Student: Which surface of the target, a lipoprotein from the Pseudomonas syringae group, does this nanobody cover?

Target sequence: MEFSGWAIDTANQDAPKEIRLRLSGYKGTPTTFKDPVIVDRPDLVKVFNNEKLLKTGFALKADLSPLESGGYSVVIEIPGTTSSTLCQTKVLLVIE

Starting nanobody: EVQLVESGGGLVQAGGSLRLSCVASGITLSDSTNAWYRQPPGNERDWVATILSYGTLYADSVKGRFTVSRDNAKNTLYLQMNSLEPEDTATYYCWDLDRSIWGQGTLVTVSS

The two are predicted to dock like this:
């Protein structure tokens, strides 16, 4: 399954150095997917008048076959030096 | 039927403060990326500030003076403007990035 979106490192007003995708089900630890394909976003460069925001888009193909059936919330993680920034999306993923 | 409606503009003396409001209908602001832009008289529209679910961004010209915030219960975006300068004179617009919609604007005039 492919996930796509964009994220900004707001502390530095820069493209994130790393983007991760977390899927959180009813129980257990979240499942994390790493190393998305980075997608250029020249539209965001224009919107924010900031050339540093070019590499803020992402696309990630995730293998969901190990996941149990159920509902999962989708979270974008931007790792930091002391803690991660978490973007809680409104997306509910249902695996059957 | 989706609308963004700005208010709170007016005439203010340099060094003063003003708070702008943008009330949304037909959409939920907390689901989205929202921004303030301004258009000085006779000039193009410039980005001012953006609020994301996980942080805020500011143009260098307003950083430290302006604060963007959101009240999810009222579905309202705010721009608190402090230490206003004549160069801040503009029509201020709110904008929803994900839906590409604009408000009608509210005029701010800063006198010297």
């Amino acid at each position: 399954m492919e996930f796509s979106g964009w994220a900004i490192d707001t502390a530095n007003q820069d493209a994130p150095k790393e983007i991760r995708l977390r899927l959180s089900g009813y129980k257990g630890t979240p499942t994390t997917f790493k190393d998305p394909v980075i997608v250029d976003r020249p539209d965001l460069v224009k919107v924010f008048n900031n050339e540093k925001l070019l590499k803020t888009g992402f696309a990630l193909k995730a293998d969901l076959s190990p996941l149990e059936s159920g509902g999962y919330s989708v979270v974008i993680e931007i790792p930091g030096t002391t803690s991660s920034t978490l973007c809680q999306t409104k997306v509910l993923l249902v695996i059957e | 039927e989706v609308q963004l409606v700005e208010s709170g503009g007016g005439l203010v003396q340099a060094g003063g403060s003003l708070r702008l409001s943008c009330v949304a209908s037909g959409i939920t602001l907390s689901d989205s990326t929202n921004a303030w832009y301004r258009q000085p008289p006779g000039n193009e529209r410039d980005w001012v500030a953006t609020i994301l679910s996980y942080g805020t961004l500011y143009a260098d010209s307003v950083k430290g003076r302006f604060t963007v915030s959101r009240d999810n219960a009222k579905n309202t975006l705010y721009l608190q403007m402090n230490s206003l300068e004549p160069e801040d004179t503009a029509t201020y617009y709110c904008w929803d990035l994900d839906r590409s919609i604009w408000g009608q604007g509210t005029l701010v005039t800063v006198s010297s």

Tutor: It covers a largely nonpolar patch that includes the target's helical V47 and F48, strand residues W6, T85 and C87, and loop residues I8, T10, Q13 and K90. The nanobody meets it with all three CDR loops and some framework. Numbering runs sequentially along each chain, not by an antibody scheme. All structures and binding outcomes here are computed, not measured.

Student: The starting design is our baseline, and its CDR2 residue L52 rests against the target's W6. What happens to binding with L52->T?

Tutor: Binding is predicted to deteriorate sharply, so the baseline stays. The variant has no reliable placement on the target, which leaves its contacts unknown. Threonine is shorter and more polar than leucine, and probably covers the tryptophan ring poorly.

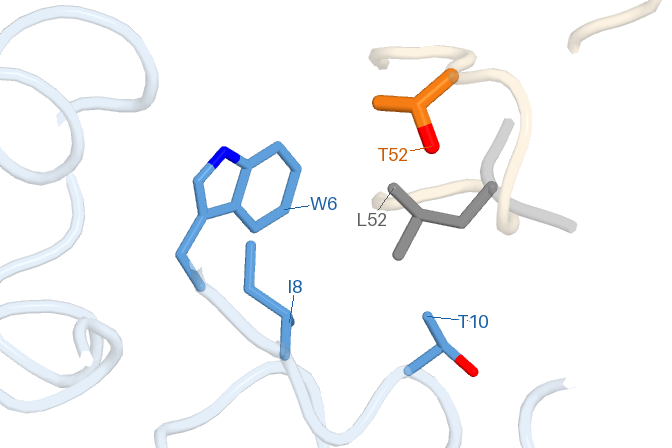
The L52->T edit, with the old side chain in gray, the new one in orange, and target W6, I8 and T10 in blue. In every panel, a dashed line is a polar contact in that particular model; the text counts only contacts that most of the models share.

Student: Besides the L52 contact with target W6, the binder has a hydrogen bond from its Y58 backbone to target Q13. Is L52->R + Y58->L an upgrade?

Tutor: No, it's a large predicted downgrade, and no dependable complex emerges. Leucine could still make a backbone bond, so I suspect the charged arginine in a nonpolar site, but this round cannot separate the edits.

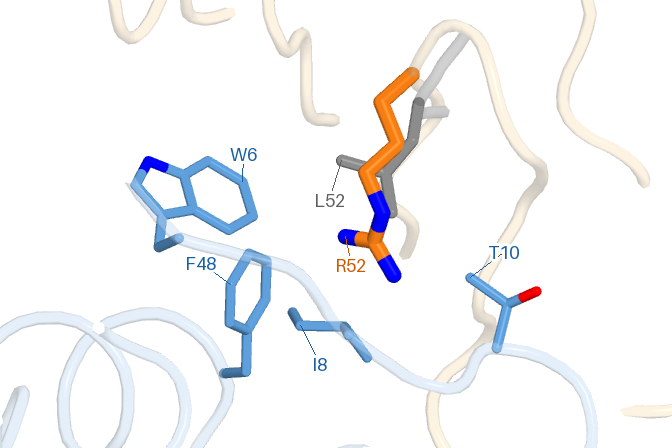
L52->R, overlaid on the baseline complex beside target W6, I8, T10 and F48.

Student: G55 in CDR2 only grazes the target's T10. How would binding shift with G55->L?

Tutor: It is expected to weaken greatly, and the binding geometry becomes uncertain. Glycine allows backbone turns that other residues find costly, so leucine may distort the loop or simply crowd it.

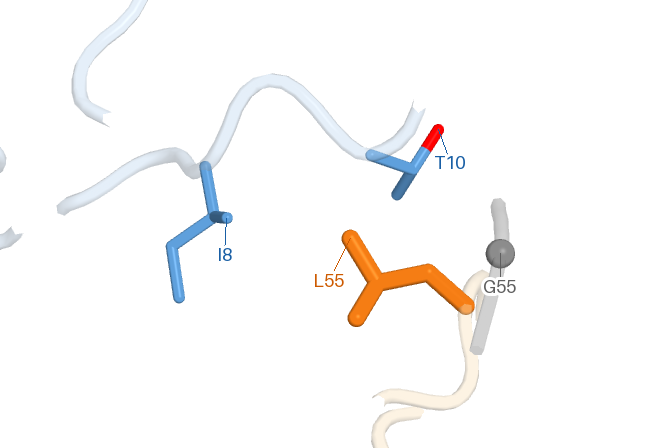
G55->L, shown with target I8 and T10.

Student: Its neighbour T56 also just brushes target T10. Is the T56->V variant a stronger binder?

Tutor: No, it's modelled as weaker, with no trustworthy contacts to explain why. Valine has nearly the same shape but lacks the hydroxyl, which might help support the loop or suit its exposure to water.

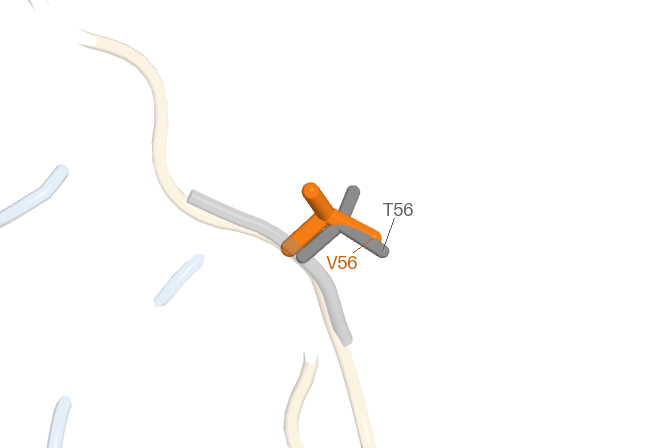
T56->V, with no target residue near enough to be drawn.

Student: The binder's Y54 hydrogen-bonds to the backbone of target I8 and lies against T10, T85 and C87, while binder Y58 has its backbone bond to target Q13. True or false: Y54->L + Y58->R binds about as well as the baseline?

Tutor: False; predicted binding is far worse, and the variant finds no convincing position. Leucine has neither tyrosine's broad ring nor its hydroxyl, a plausible loss at a residue bridging a target loop and strand. The arginine may contribute too.

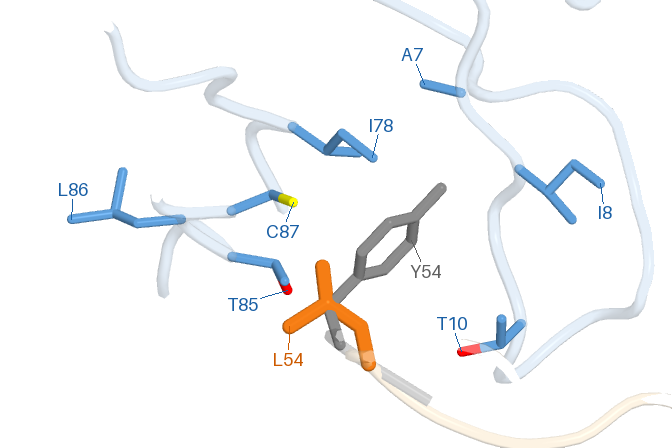
Y54->L among target residues including I8, T10, I78, T85 and C87.

Student: S53 in CDR2 makes only glancing contact with target C87, beside the site that binder Y54 fills. Does S53->M + Y54->D weaken or strengthen the grip?

Tutor: It weakens the computed grip severely, leaving no clear bound arrangement. Aspartate would put a small, charged group where an aromatic ring sits, and taking a charge out of water is costly. That is a likely cause, though methionine's share is unknown.

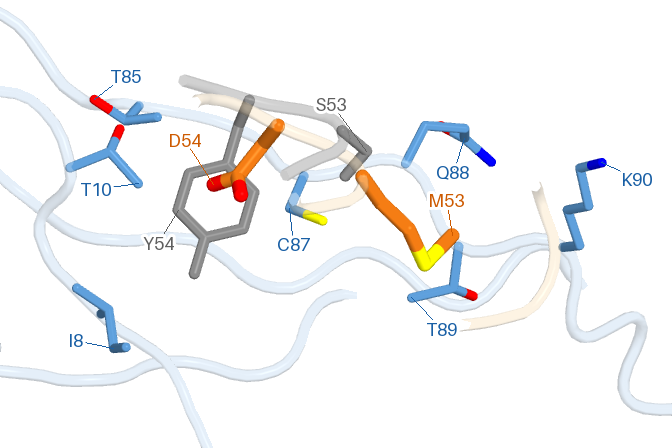
S53->M + Y54->D, with target residues including I8, T10, T85, C87 and Q88.

Student: L57 in CDR2 nestles among the target's I8, T10, Q13 and F48. What happens with L57->V?

Tutor: Modelled binding deteriorates badly, and the new contacts cannot be read with confidence. Valine is still hydrophobic, so that property alone seems insufficient. Being shorter and branched nearer the backbone, it may not span the site.

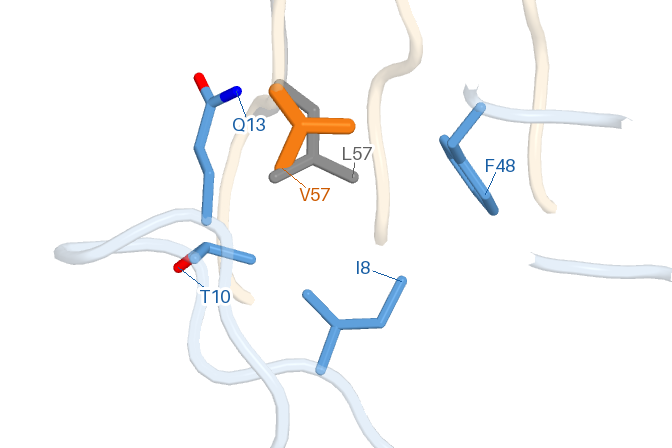
L57->V, surrounded by target I8, T10, Q13 and F48.

Student: Back to binder S53 and its light touch on target C87. Is S53->V an upgrade?

Tutor: No, it's a predicted downgrade, without a well-defined complex. Valine's branch may fit this part of the loop awkwardly, and its side chain cannot form hydrogen bonds.

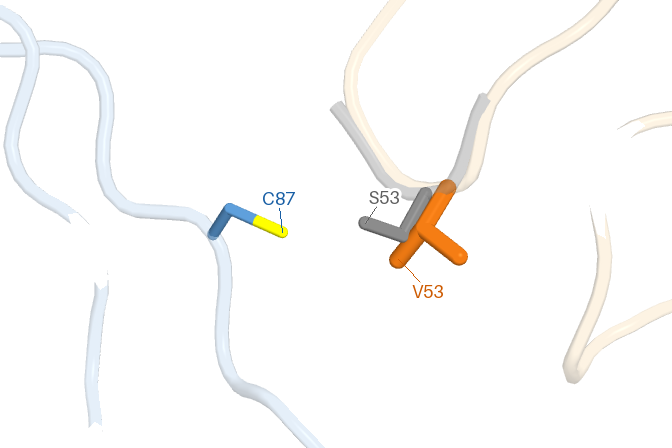
S53->V next to target C87.

Student: How would binding shift with L57->H, replacing the leucine that contacts target I8, T10, Q13 and F48?

Tutor: The prediction is a steep weakening, with the nanobody's placement unresolved. Histidine offers bulk, but its flat, polar ring is probably a poor partner for the target's nonpolar I8 and F48.

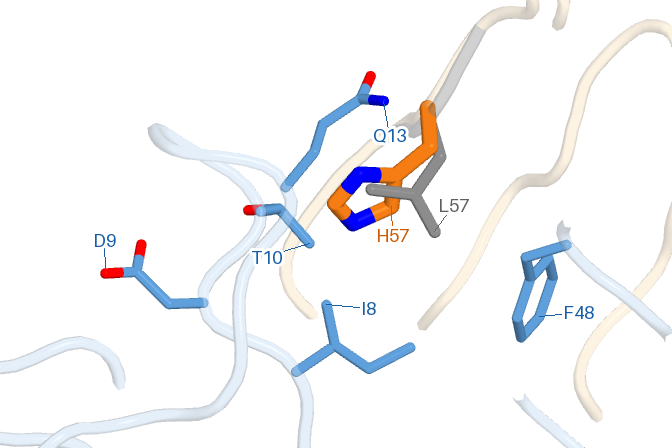
L57->H, superimposed on the baseline complex near target I8, D9, T10, Q13 and F48.

Student: At that same leucine, against the same target residues, does L57->T make a stronger binder?

Tutor: No, a much weaker one is predicted, again lacking a credible bound structure. Threonine combines valine's short reach with added polarity. Taken together, these rounds suggest that the site needs both leucine's shape and its nonpolar character.

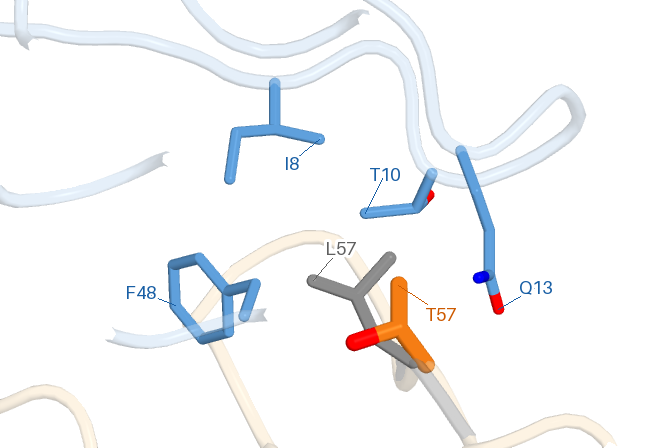
L57->T, overlaid on the baseline complex with target I8, T10, Q13 and F48.

Student: The baseline is still the starting design, with S53 scarcely reaching target C87. True or false: S53->Q binds about equally well?

Tutor: False; the variant is predicted to bind better and becomes the baseline. Its Q53 presses against target C87 and hydrogen-bonds to the backbone of Q88. Glutamine seems to have the length to reach that strand and an amide to pair with it, a combination that serine and valine lack.

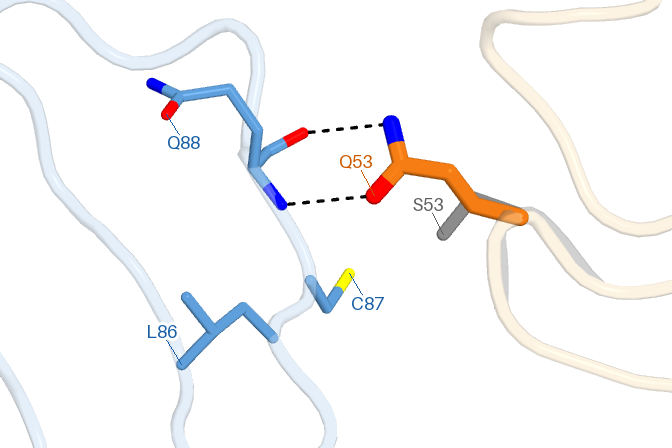
S53->Q alongside target L86, C87 and Q88.

Student: Binder Q53 now engages target C87 and Q88, while R99 in CDR3 has no lasting contact. Does Q53->P + R99->N weaken or strengthen the grip?

Tutor: It weakens the predicted grip, so Q53 and R99 stay. Neither new residue holds on to the target, and binder Y54 loses a contact with target I78 that it has in the baseline. Proline removes the glutamine's hydrogen bond and may bend the loop enough to move its neighbour, although R99->N could also matter.

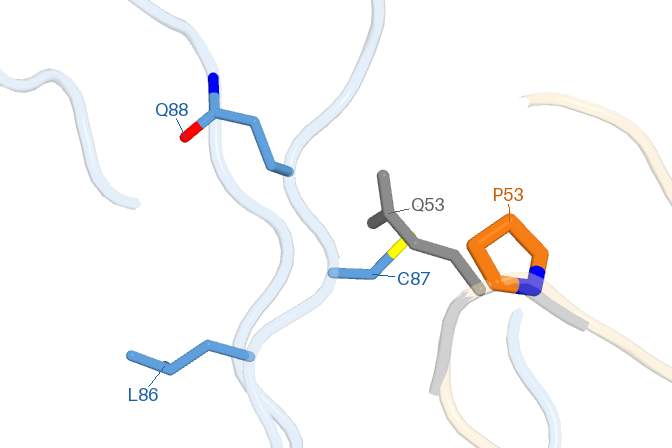
Q53->P alongside target L86, C87 and Q88.

Student: N34 in CDR1 has no consistent target contact, and L97 in CDR3 leans on target W6. What happens with N34->L + L97->F?

Tutor: Binding is expected to improve, and both edits join the baseline. F97 keeps the contact with target W6 and also reaches L44, V47 and F48, so the larger ring appears to fill the hydrophobic space between strand and helix. Binder L34 still doesn't engage the target, but it might help indirectly, so the gain belongs to the pair.

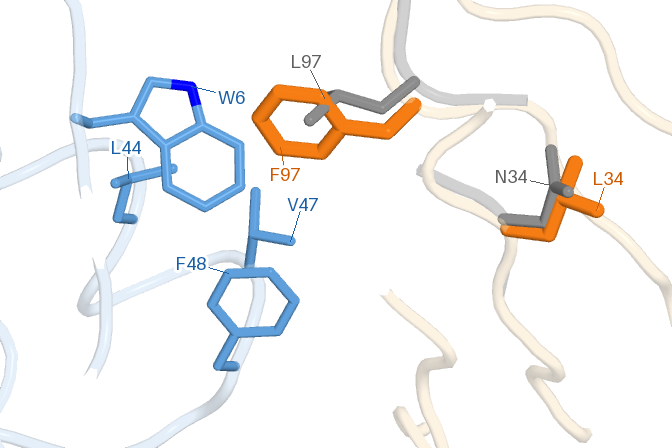
N34->L + L97->F, with target W6, L44, V47 and F48.

Student: In CDR2, T50 sits against target F48 and L52 against target W6. Is T50->W + L52->T an upgrade over this baseline?

Tutor: No, it's computed to be a major downgrade, with no secure fit to inspect. L52->T is already unfavorable alone in the starting design. Tryptophan fails to rescue it and may crowd the target's F48, but its own effect is not isolated.

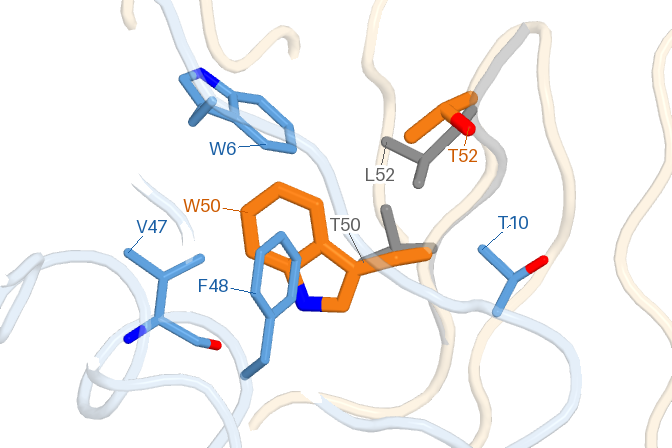
T50->W + L52->T, placed on the baseline complex with target W6, T10, V47 and F48.

Student: Binder Y54 bonds to the target's I8 backbone and touches T10, I78, T85 and C87. Binder L57 meets target I8, T10, Q13 and F48. How would binding shift with Y54->V + L57->F?

Tutor: It is predicted to fall a long way, and the bound orientation is unclear. Valine probably leaves much of the tyrosine's space empty, while phenylalanine may be too broad for the leucine's. Either or both could be responsible.

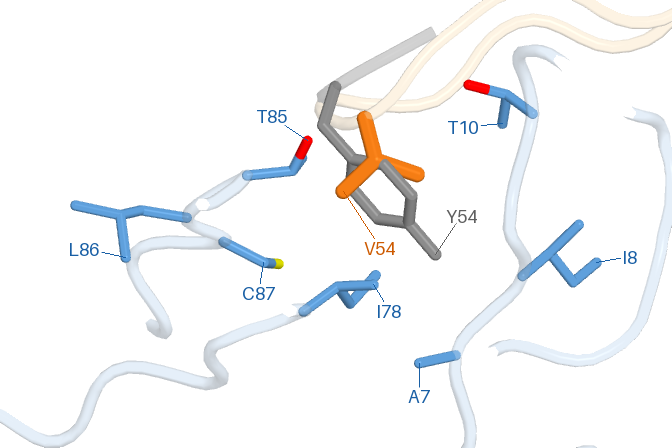
Y54->V, superimposed on the baseline complex near target residues including I8, T10, I78, T85 and C87.

Student: In CDR3, W95 rests on target V47, and F97 spans target W6, L44, V47 and F48. Is W95->L + F97->L a stronger binder?

Tutor: No, it's modelled as weaker, so both aromatics stay. L95 has no persistent contact, and L97 retains only target F48. The leucines are hydrophobic but apparently too small to cover the helix as the rings do.

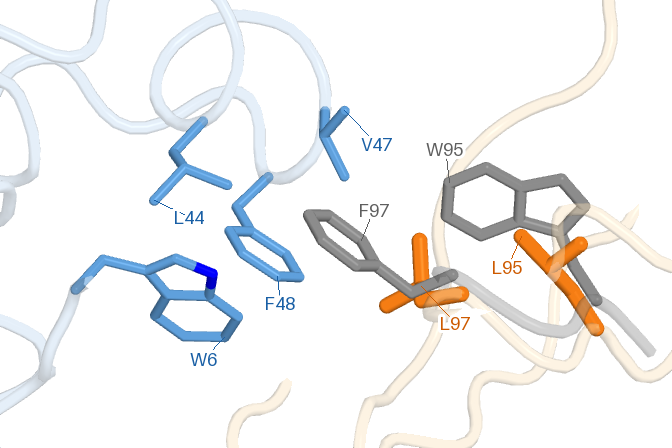
W95->L + F97->L, with target W6, L44, V47 and F48.

Student: Neither S30 nor S32 in CDR1 keeps in contact with the target. True or false: S30->E + S32->E binds about as well as the baseline?

Tutor: False; predicted binding is better, and both edits carry forward. E32 forms a salt bridge with target K90, while binder D31 stops resting against that lysine. Glutamate's reach and negative charge plausibly suit this spot. Binder E30 gains no stable contact, though it could add longer-range attraction, and the edits' shares can't be separated.

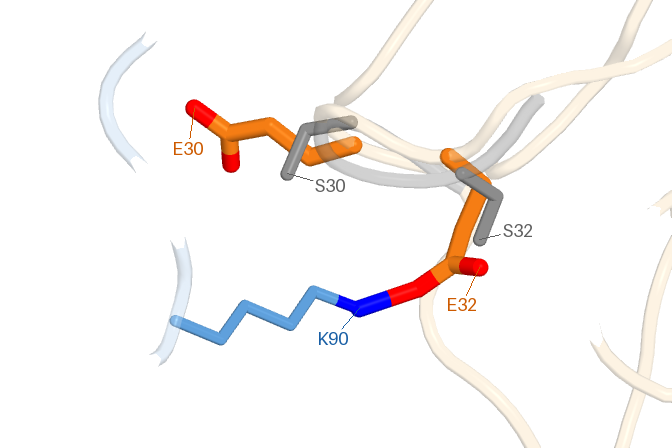
S30->E + S32->E, shown with target K90.

Student: Binder L52 still lies on target W6, and binder Y54 still links the target's I8 backbone with T10, I78, T85 and C87. Does L52->W + Y54->H weaken or strengthen the grip?

Tutor: It weakens the modelled grip drastically, so the baseline stands. No reliable structure shows why. Tryptophan may be too bulky for the leucine's place, and histidine may be too short to reproduce tyrosine's packing and hydrogen bond.

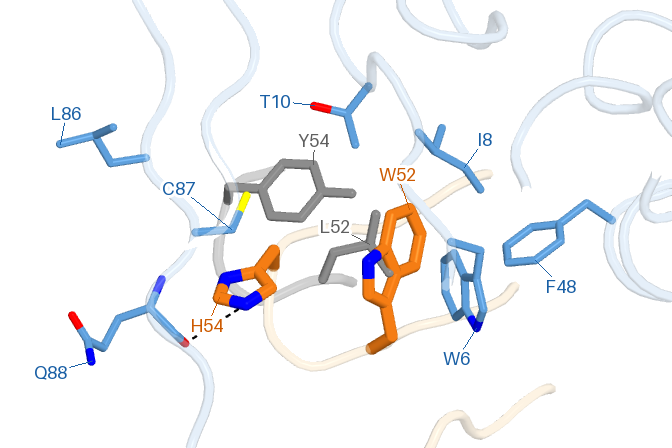
L52->W + Y54->H, with target residues including W6, I8, T10, F48 and C87.

Student: Which design comes out best overall?

Tutor: The one carrying S30->E + S32->E + N34->L + S53->Q + L97->F. It is predicted to bind far better than the starting nanobody, with moderate confidence in the modelled interface.

Final sequence: EVQLVESGGGLVQAGGSLRLSCVASGITLEDETLAWYRQPPGNERDWVATILQYGTLYADSVKGRFTVSRDNAKNTLYLQMNSLEPEDTATYYCWDFDRSIWGQGTLVTVSS

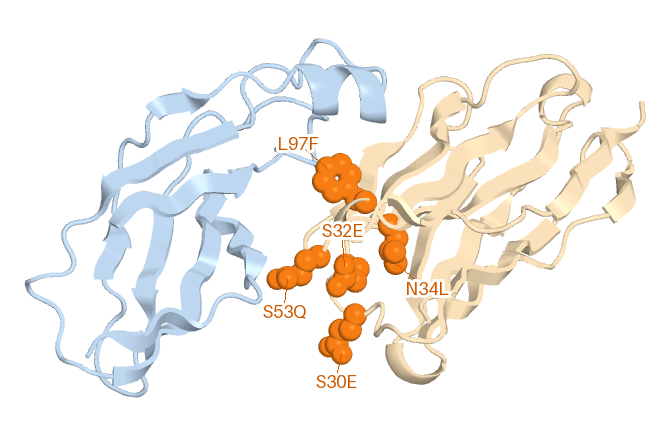
The whole final complex, with the target in pale blue, the binder in pale orange, and side chains that differ from the start as orange spheres.

Student: So what does this target want from a binder?

Tutor: The predictions favor a closely fitted CDR2: leucine at 52 against target W6, tyrosine at 54 joining the target's I8 backbone to the surface around I78, T85 and C87, and leucine at 57 beside target I8 and F48. Glutamine at binder position 53 adds a hydrogen bond to the target's Q88 backbone.

Over the target's helix, they favor large aromatics, the binder's W95 and F97. Binder Y37 bonds to the backbone of target V47, and binder W47 and T50 cover target F48. Near target K90, they favor an acidic CDR1, with E32 making the salt bridge. The binder's R99 ends up near that lysine too, a possible repulsion that no round tests alone. Binder E30 and L34 arrive with other edits, so their own value is unknown.

The predictions argue against shorter or more polar residues at binder positions 52 and 57, leucine in place of G55, and valine at 53 or 56. Every variant that replaces binder Y54 also fares much worse, though each carries another edit. The computed gains come from keeping that core intact and extending side chains around it to reach more of the target.